Biochemist: A tryptophan on one of the target's helices catches my eye, with an aspartate and an arginine close by. It belongs to a SAM-dependent methyltransferase from Bacillota, and our starting design is a 63-residue minibinder.

The target reads: MKEFRLSPRLYAIARAAESGRHIVDVGTDHGYIPVWLALRGQTERITATDIRPGPLERAMRSAEAHGVESRIRFVLCDGLSYDGASAADSVIIAGMGGETIISILAGAPWTKSGTRLILQPQTRQDELCVWLAGEGYPLDGAVLAEDAGRLYAIISAHGDGVSRRPVFIEDVLAENRDPLLPCWLDARIAVLQKAAGGLALARSGTDGLWVGGRLQRLQSIREGI

The binder starts as: SEVERAVREALAEFERIAAEHPQFQEMAEWLRREASDPNADPEEVLFVIIVNLRSPKVQKAAQ

This is the structural model for those sequences.
């Protein structure tokens, strides 16, 4: 393989997705994951999408620079709203807020028929996990990537359309005895503590009740380590 | 308790939407079962209901 290096975050995402035969990278930005997959030569079909022309143009230039532009289909579209998207067996949605990931998947119900998902939420990770469980996207795994002093969670899931009780990222990491779990918990607790202090939680709103419950649960898990 | 009242109110809101939108009735039944589970943590149940109320499909239907 010619030398082409992904950041630790992007590498973890690419490795989680690499066994897919027909892979779509939603919101590909610079196209680095599609280029990496194309250079490996083991993925049958690679699609790179972005909602904005600028990022997609950068992805095209990245593919041209590495001689793989003919291996990648580039699509300007919102999420998975393009012809033939349902042929994908694996969908990458990374570097986005949990609410955006939810919106993309809600618009693509065909993903509930066995499609593999590689998800990297930047925010609202707990809300995403709840939504996935209720809509029938069971979690298959989670890994942590440390990149430039930050931890990123890469979630593997698939769609079967069967509602179930949520499994959260820390549950998967604990089951796997991930050595970075304490760092993940400390970071999550800090985020939730700030949200509790700065949100209308002081007003005793509904959000305050469930954010407080999440915080207490994470603190309990951390204390038991 | 305040959490249990919030669960009942959130579930009632989801059920009201589902009454007008049959595609949500299966989800409403599932949420009702979760809210009735004596082993379930009421704060977690509340979180589950609120996330589903705020989902894109439900919010669009409630518009």
């Amino acid at each position: 393989m010619k030398e082409f290096r992904l950041s630790p975050r992007l590498y973890a995402i690419a490795r989680a997705a690499e066994s897919g035969r027909h892979i779509v990278d939603v919101g590909t930005d610079h196209g680095y994951i599609p280029v990496w997959l194309a250079l490996r030569g083991q993925t049958e079909r690679i699609t790179a999408t972005d909602i904005r022309p600028g990022p997609l143009e950068r992805a095209m230039r990245s593919a041209e620079a590495h001689g793989v532009e003919s291996r990648i289909r580039f699509v300007l579209c919102d999420g998975l709203s393009y012809d033939g998207a349902s042929a994908a067996d694996s969908v990458i949605i990374a570097g986005m807020g949990g609410e955006t990931i939810i919106s993309i998947l809600a618009g693509a119900p065909w993903t509930k028929s066995g499609t593999r998902l590689i998800l990297q939420p930047q925010t609202r990770q707990d809300e995403l996990c709840v939504w996935l469980a209720g809509e029938g996207y069971p979690l298959d795994g989670a890994v942590l990537a440390e990149d430039a002093g930050r931890l990123y969670a890469i979630i593997s899931a698939h769609g079967d359309g069967v509602s179930r009780r949520p499994v959260f990222i820390e549950d998967v990491l604990a089951e796997n005895r991930d050595p970075l779990l304490p760092c993940w918990l400390d970071a999550r607790i800090a985020v939730l503590q700030k949200a509790a202090g700065g949100l209308a939680l002081a007003r005793s709103g509904t959000d305050g009740l469930w954010v407080g419950g999440r915080l207490q649960r994470l603190q309990s898990i951390r204390e038991g380590i | 308790s305040e959490v249990e009242r919030a669960v009942r109110e959130a579930l009632a809101e989801f059920e009201r939407i589902a009454a007008e939108h049959p595609q949500f009735q299966e989800m409403a039944e599932w949420l009702r079962r979760e809210a009735s589970d004596p082993n379930a943590d009421p704060e977690e149940v509340l979180f589950v209901i609120i996330v589903n109320l705020r989902s894109p499909k439900v919010q669009k239907a409630a518009q």

Structural biologist: That is the target's Trp210, and the binder's third helix lies against it. Every structure here is computed, and every binding outcome is judged from those models rather than measured. Each round is compared with the best design so far, the template.

Biochemist: The first replacement is Val48 to Leu, in the binder's third helix. The valine rests against the target's Val130 and Pro166. What happens?

Structural biologist: Predicted affinity falls sharply, and the binder has no reliable placement. Leucine is just as nonpolar but reaches farther, perhaps too far for this spot.

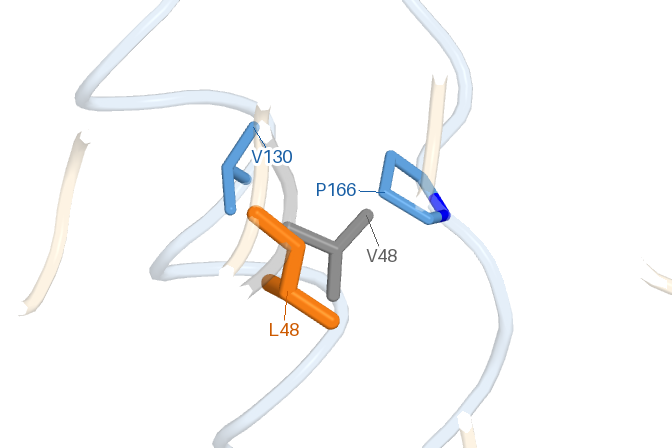
Val48 to Leu beside the target's Val130 and Pro166, with the old side chain gray, the new one orange and target residues blue. These views use one predicted model apiece and draw its polar contacts as dashes; some don't hold up in repeat predictions, and the text doesn't count them.

Biochemist: On the same helix, Arg54 forms a salt bridge with the target's Asp207. What about Arg54 to Gln?

Structural biologist: Predicted affinity decreases greatly, leaving the docking uncertain. Glutamine can make hydrogen bonds, but it is shorter and neutral, so it probably cannot replace that ion pair.

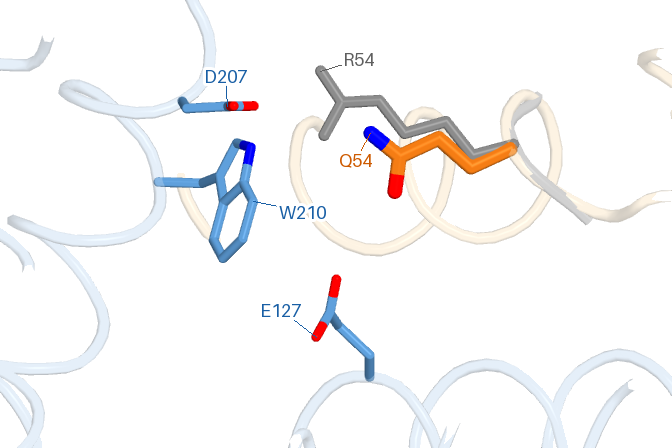
Arg54 to Gln, overlaid on the template's pose, near the target's Glu127, Asp207 and Trp210.

Biochemist: And Glu44 to Asp? That third-helix glutamate only grazes the target's Pro166 and Phe168.

Structural biologist: There is a large fall in predicted affinity, with no dependable complex. Such faint contacts don't explain it. Aspartate is less suited to helices than glutamate, which might contribute.

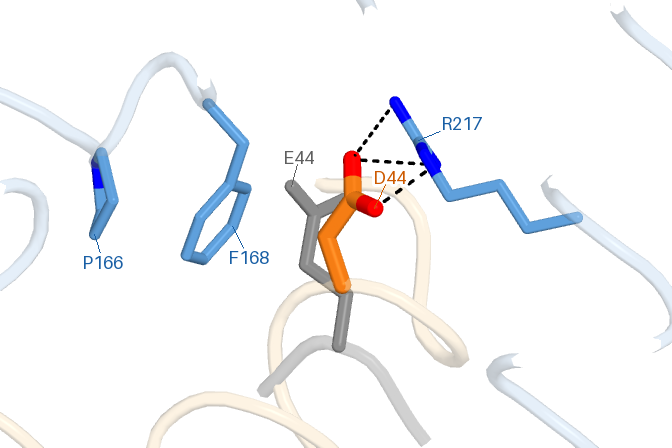
Glu44 to Asp near the target's Pro166, Phe168 and Arg217.

Biochemist: The binder's Phe47 sits among the target's Asp126, Glu127, Val130, Phe168, Trp210 and Arg214. How does Phe47 to Lys fare?

Structural biologist: Predicted affinity falls steeply, and the model cannot settle on an arrangement. Despite the nearby acids, this pocket probably needs a broad nonpolar face against its valine and aromatic rings, which lysine lacks.

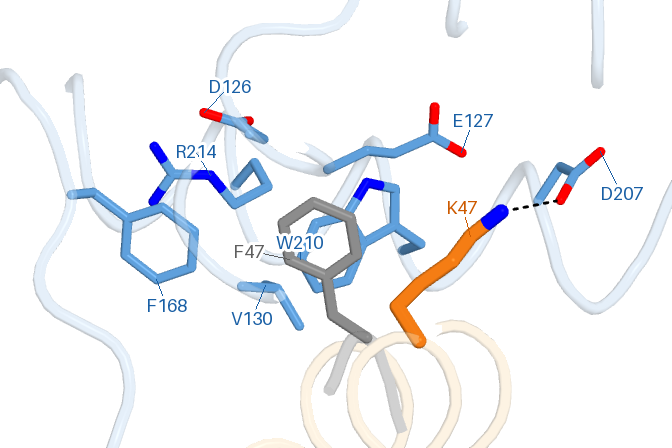
Phe47 to Lys amid the target's Asp126, Glu127, Val130, Phe168, Trp210 and Arg214.

Biochemist: In the binder's first helix, Ala6 just brushes the target's Leu209. What does Ala6 to Met do?

Structural biologist: It brings a large decrease in predicted affinity, and the binder's position becomes unclear. The longer side chain may crowd the interface or the binder's own helices, though that is conjecture.

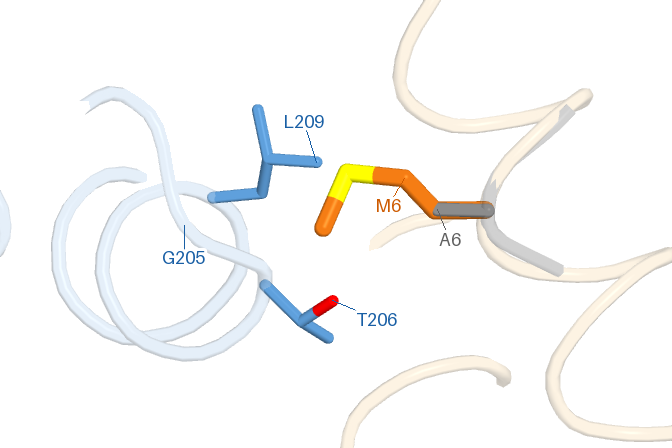
Ala6 to Met, overlaid on the template's pose, near the target's Gly205, Thr206 and Leu209.

Biochemist: Back to the binder's ring in the pocket by Phe168 and Trp210. What about Phe47 to Arg?

Structural biologist: Predicted affinity decreases steeply, without a trustworthy pose. Arginine has a flat end that can stack on rings, but like lysine it would put a charge in a partly nonpolar pocket, close to the target's own Arg214.

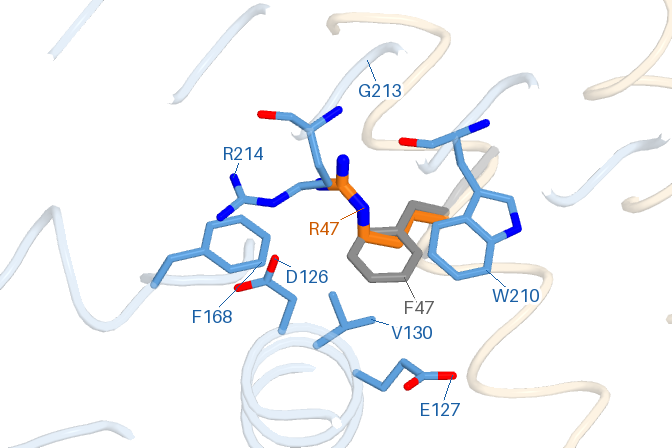
Phe47 to Arg, overlaid on the template's pose, among target residues including Phe168, Trp210 and Arg214.

Biochemist: Ser55, in the loop after the binder's third helix, lightly touches the target's Trp131. How does Ser55 to Arg turn out?

Structural biologist: Predicted affinity falls a long way, and no convincing complex emerges. The contacts offer little explanation, though a small serine may suit the turn between helices.

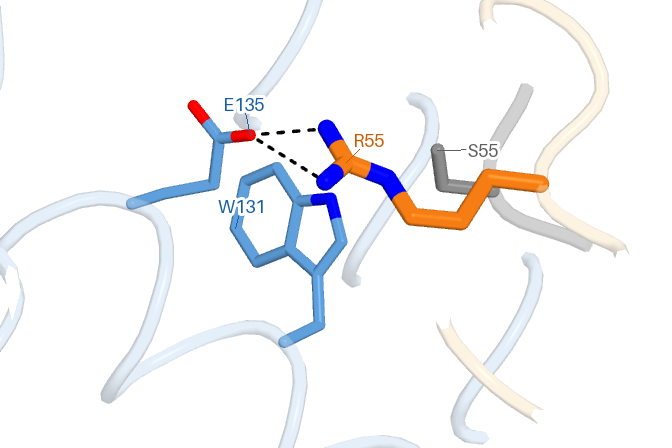
Ser55 to Arg near the target's Trp131 and Glu135.

Biochemist: Now Val51 to Ile. This third-helix valine nestles against the target's Glu127, Val130 and Trp131.

Structural biologist: The decrease in predicted affinity is large, and the docking is again unreliable. Isoleucine adds only a methylene group, so the fit here may already be tight.

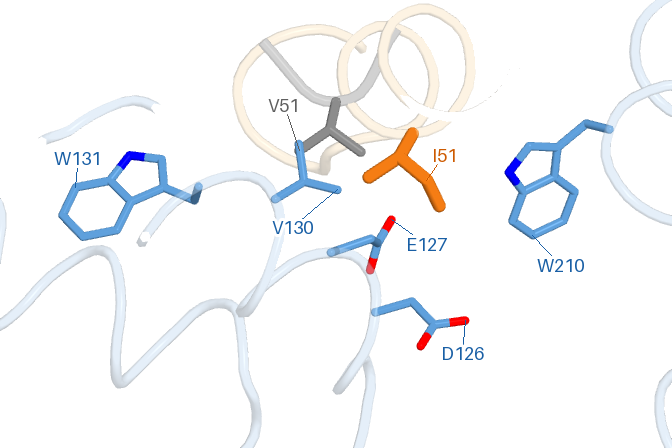
Val51 to Ile among target residues including Glu127, Val130 and Trp131.

Biochemist: What about Arg54 to Ile, at the binder's salt bridge to Asp207?

Structural biologist: Predicted affinity falls heavily, with the placement unresolved. Isoleucine offers the aspartate neither charge nor hydrogen bonds. Still, so many different replacements unsettle this template that its pose may be marginal, which makes any single explanation tentative.

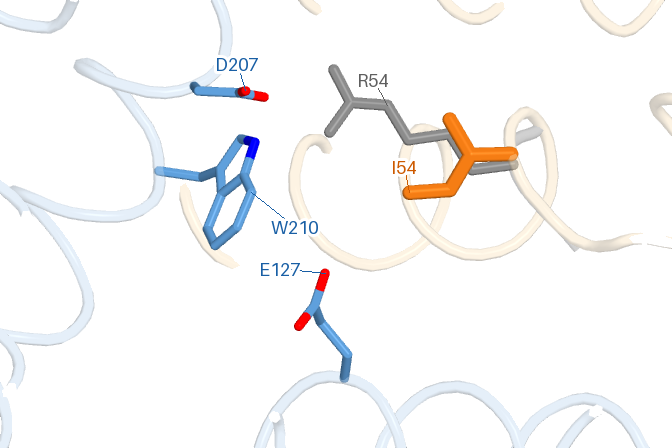
Arg54 to Ile, overlaid on the template's pose, near the target's Glu127, Asp207 and Trp210.

Biochemist: In the binder's second helix, Met27 lies against the target's Gly134. What comes of Met27 to Lys?

Structural biologist: Predicted affinity rises sharply. The lysine donates a hydrogen bond to the backbone of Gly134 and forms a salt bridge with the target's Glu135. Elsewhere, the binder's Pro56 gains contact with the target's Ala106. Lysine keeps a long, flexible chain and adds a charged tip, which probably suits a backbone carbonyl beside an acid. This design becomes the template.

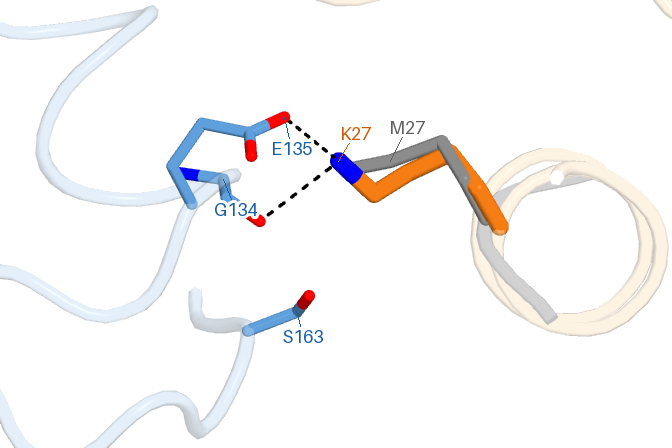
Met27 to Lys beside the target's Gly134, Glu135 and Ser163.

Biochemist: With Lys27 carried forward, what about Val48 to Ala, where the valine meets the target's Val130 and Pro166?

Structural biologist: Predicted affinity decreases markedly. Alanine only skims Val130, and the binder's Trp30 loses its contact with the target's Gly134. Taken with the leucine result, this suggests a space sized for valine, which alanine underfills and leucine overfills.

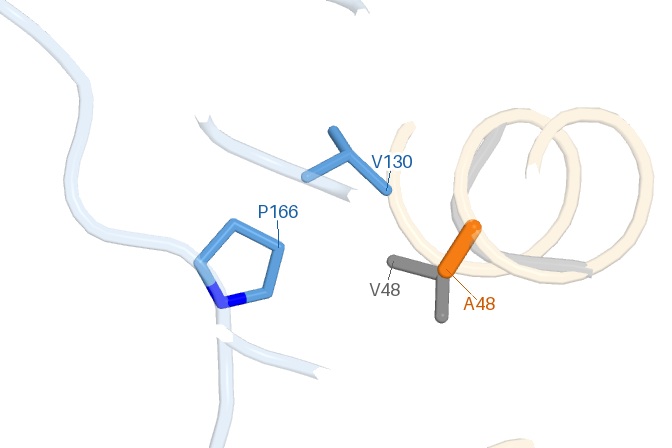
Val48 to Ala beside the target's Val130 and Pro166.

Biochemist: Val3, in the binder's first helix, makes glancing contact with the target's Leu209. And Val3 to Met?

Structural biologist: There is a steep fall in predicted affinity. Methionine does settle against Leu209, so the contacts don't account for the loss. More nonpolar contact is no guarantee of a better prediction.

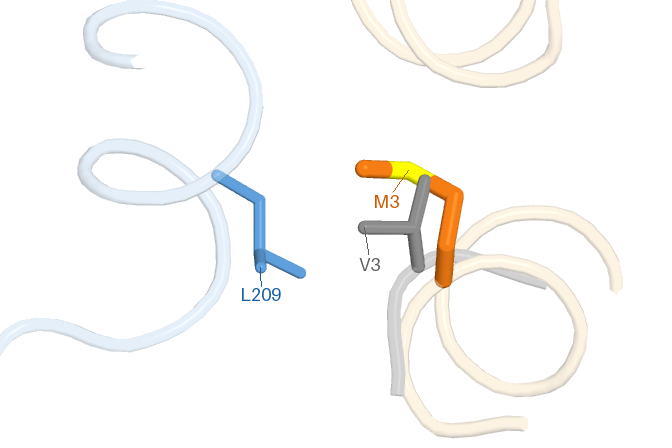
Val3 to Met beside the target's Leu209.

Biochemist: How about Ser55 to Pro, at the binder's loop serine that brushes Trp131?

Structural biologist: Predicted affinity falls substantially. Proline keeps no consistent contact with the target, although the backbone of the binder's Lys57 gains a hydrogen bond to the target's Ser103. The rigid ring may reshape the turn. Proline and arginine both lack serine's hydroxyl, which could also matter.

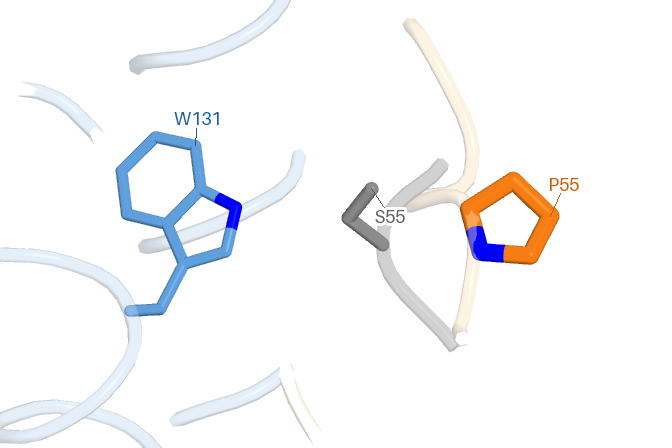
Ser55 to Pro near the target's Trp131.

Biochemist: Then Arg54 to Lys, again at the binder's ion pair with Asp207?

Structural biologist: Predicted affinity decreases by a wide margin. Lysine hardly reaches Asp207, and the binder's Pro56 loses its contact with Ala106. Charge alone seems insufficient: glutamine, isoleucine and lysine all lack arginine's length and its forked guanidinium group, which pairs well with a carboxylate.

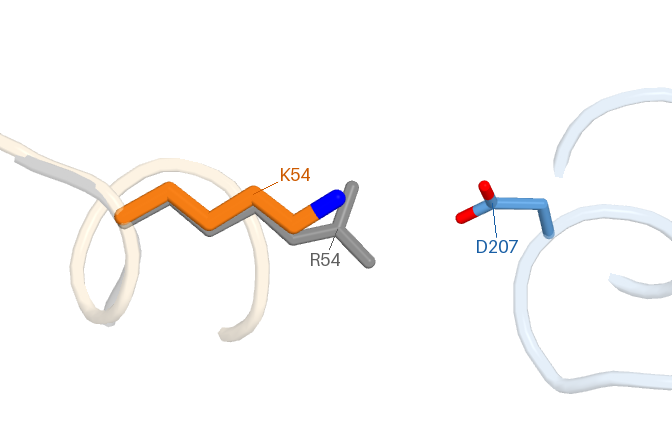
Arg54 to Lys near the target's Asp207.

Biochemist: What does Phe47 to Glu do? The binder's ring still occupies the pocket with Val130, Phe168 and Trp210.

Structural biologist: Predicted affinity falls drastically, and no credible pose remains. Glutamate gives up the ring and would bring negative charge near the target's Asp126 and Glu127. Either sign of charge fares badly here, which points to aromatic packing as the likely need.

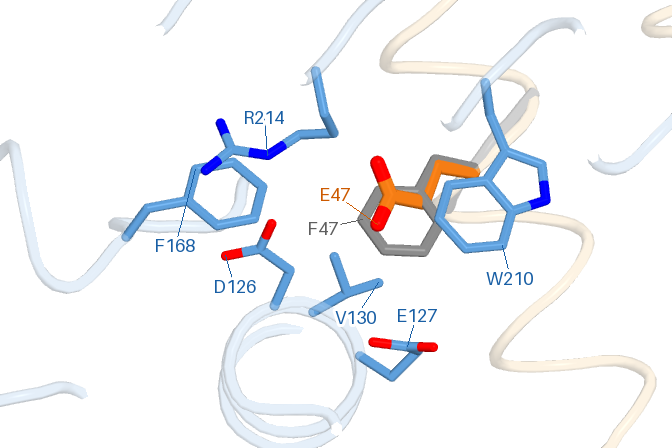
Phe47 to Glu, overlaid on the template's pose, among the target's Asp126, Glu127, Val130, Phe168, Trp210 and Arg214.

Biochemist: Consider Lys57 to Gln, in the binder's fourth helix. In the template, this lysine only grazes the target's Ala106 and Pro109.

Structural biologist: Predicted affinity increases greatly. The glutamine forms a hydrogen bond with the target's Glu135. In the starting design, Lys57 pairs with that glutamate but also lies near the like charge of the target's Lys112. With Lys27 now supplying the salt bridge, a neutral amide can probably share Glu135 without repelling either lysine. This replacement is kept.

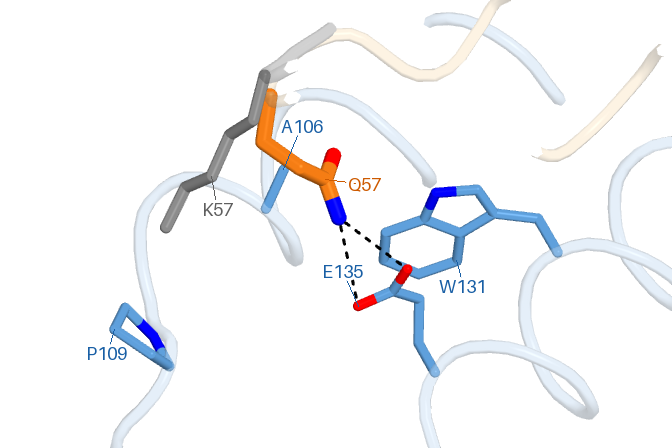
Lys57 to Gln near the target's Ala106, Pro109, Trp131 and Glu135.

Biochemist: Which design is best overall?

Structural biologist: The one combining Met27 to Lys with Lys57 to Gln. Its predicted affinity is far above that of the start, and its interface is modelled with confidence.

Its sequence is: SEVERAVREALAEFERIAAEHPQFQEKAEWLRREASDPNADPEEVLFVIIVNLRSPQVQKAAQ

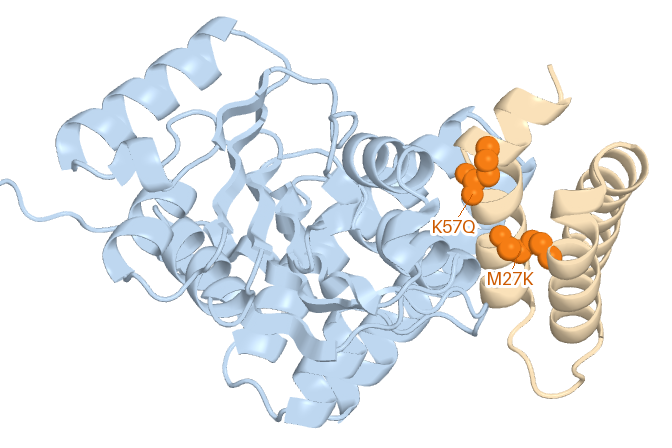
The final complex, with the target pale blue, the binder pale orange and the side chains that differ from the start as orange spheres.

Biochemist: So what does this target want from a binder?

Structural biologist: The predictions favor a closely fitted third helix. That means Phe47 in the pocket by the target's Val130, Phe168 and Trp210, valines at binder positions 48 and 51, and Arg54 reaching the target's Asp207. At the target's Glu135, they favor a salt bridge from Lys27 alongside a neutral hydrogen bond from Gln57.

Other contacts are present but untested by replacement. The binder's Trp30 lies on the target's Gly134, Ser163 and Arg164, its Glu34 and Asp37 pair with Arg165, its Leu46 and Ile50 rest on Thr206, and its Pro56 meets Ile102 and Ala106.

The predictions disfavor charge at binder position 47, resizing Val48, enlarging Val51 and shortening Arg54. Even light contacts call for care, since they also disfavor methionine at 3 or 6, aspartate at 44, and arginine or proline at 55.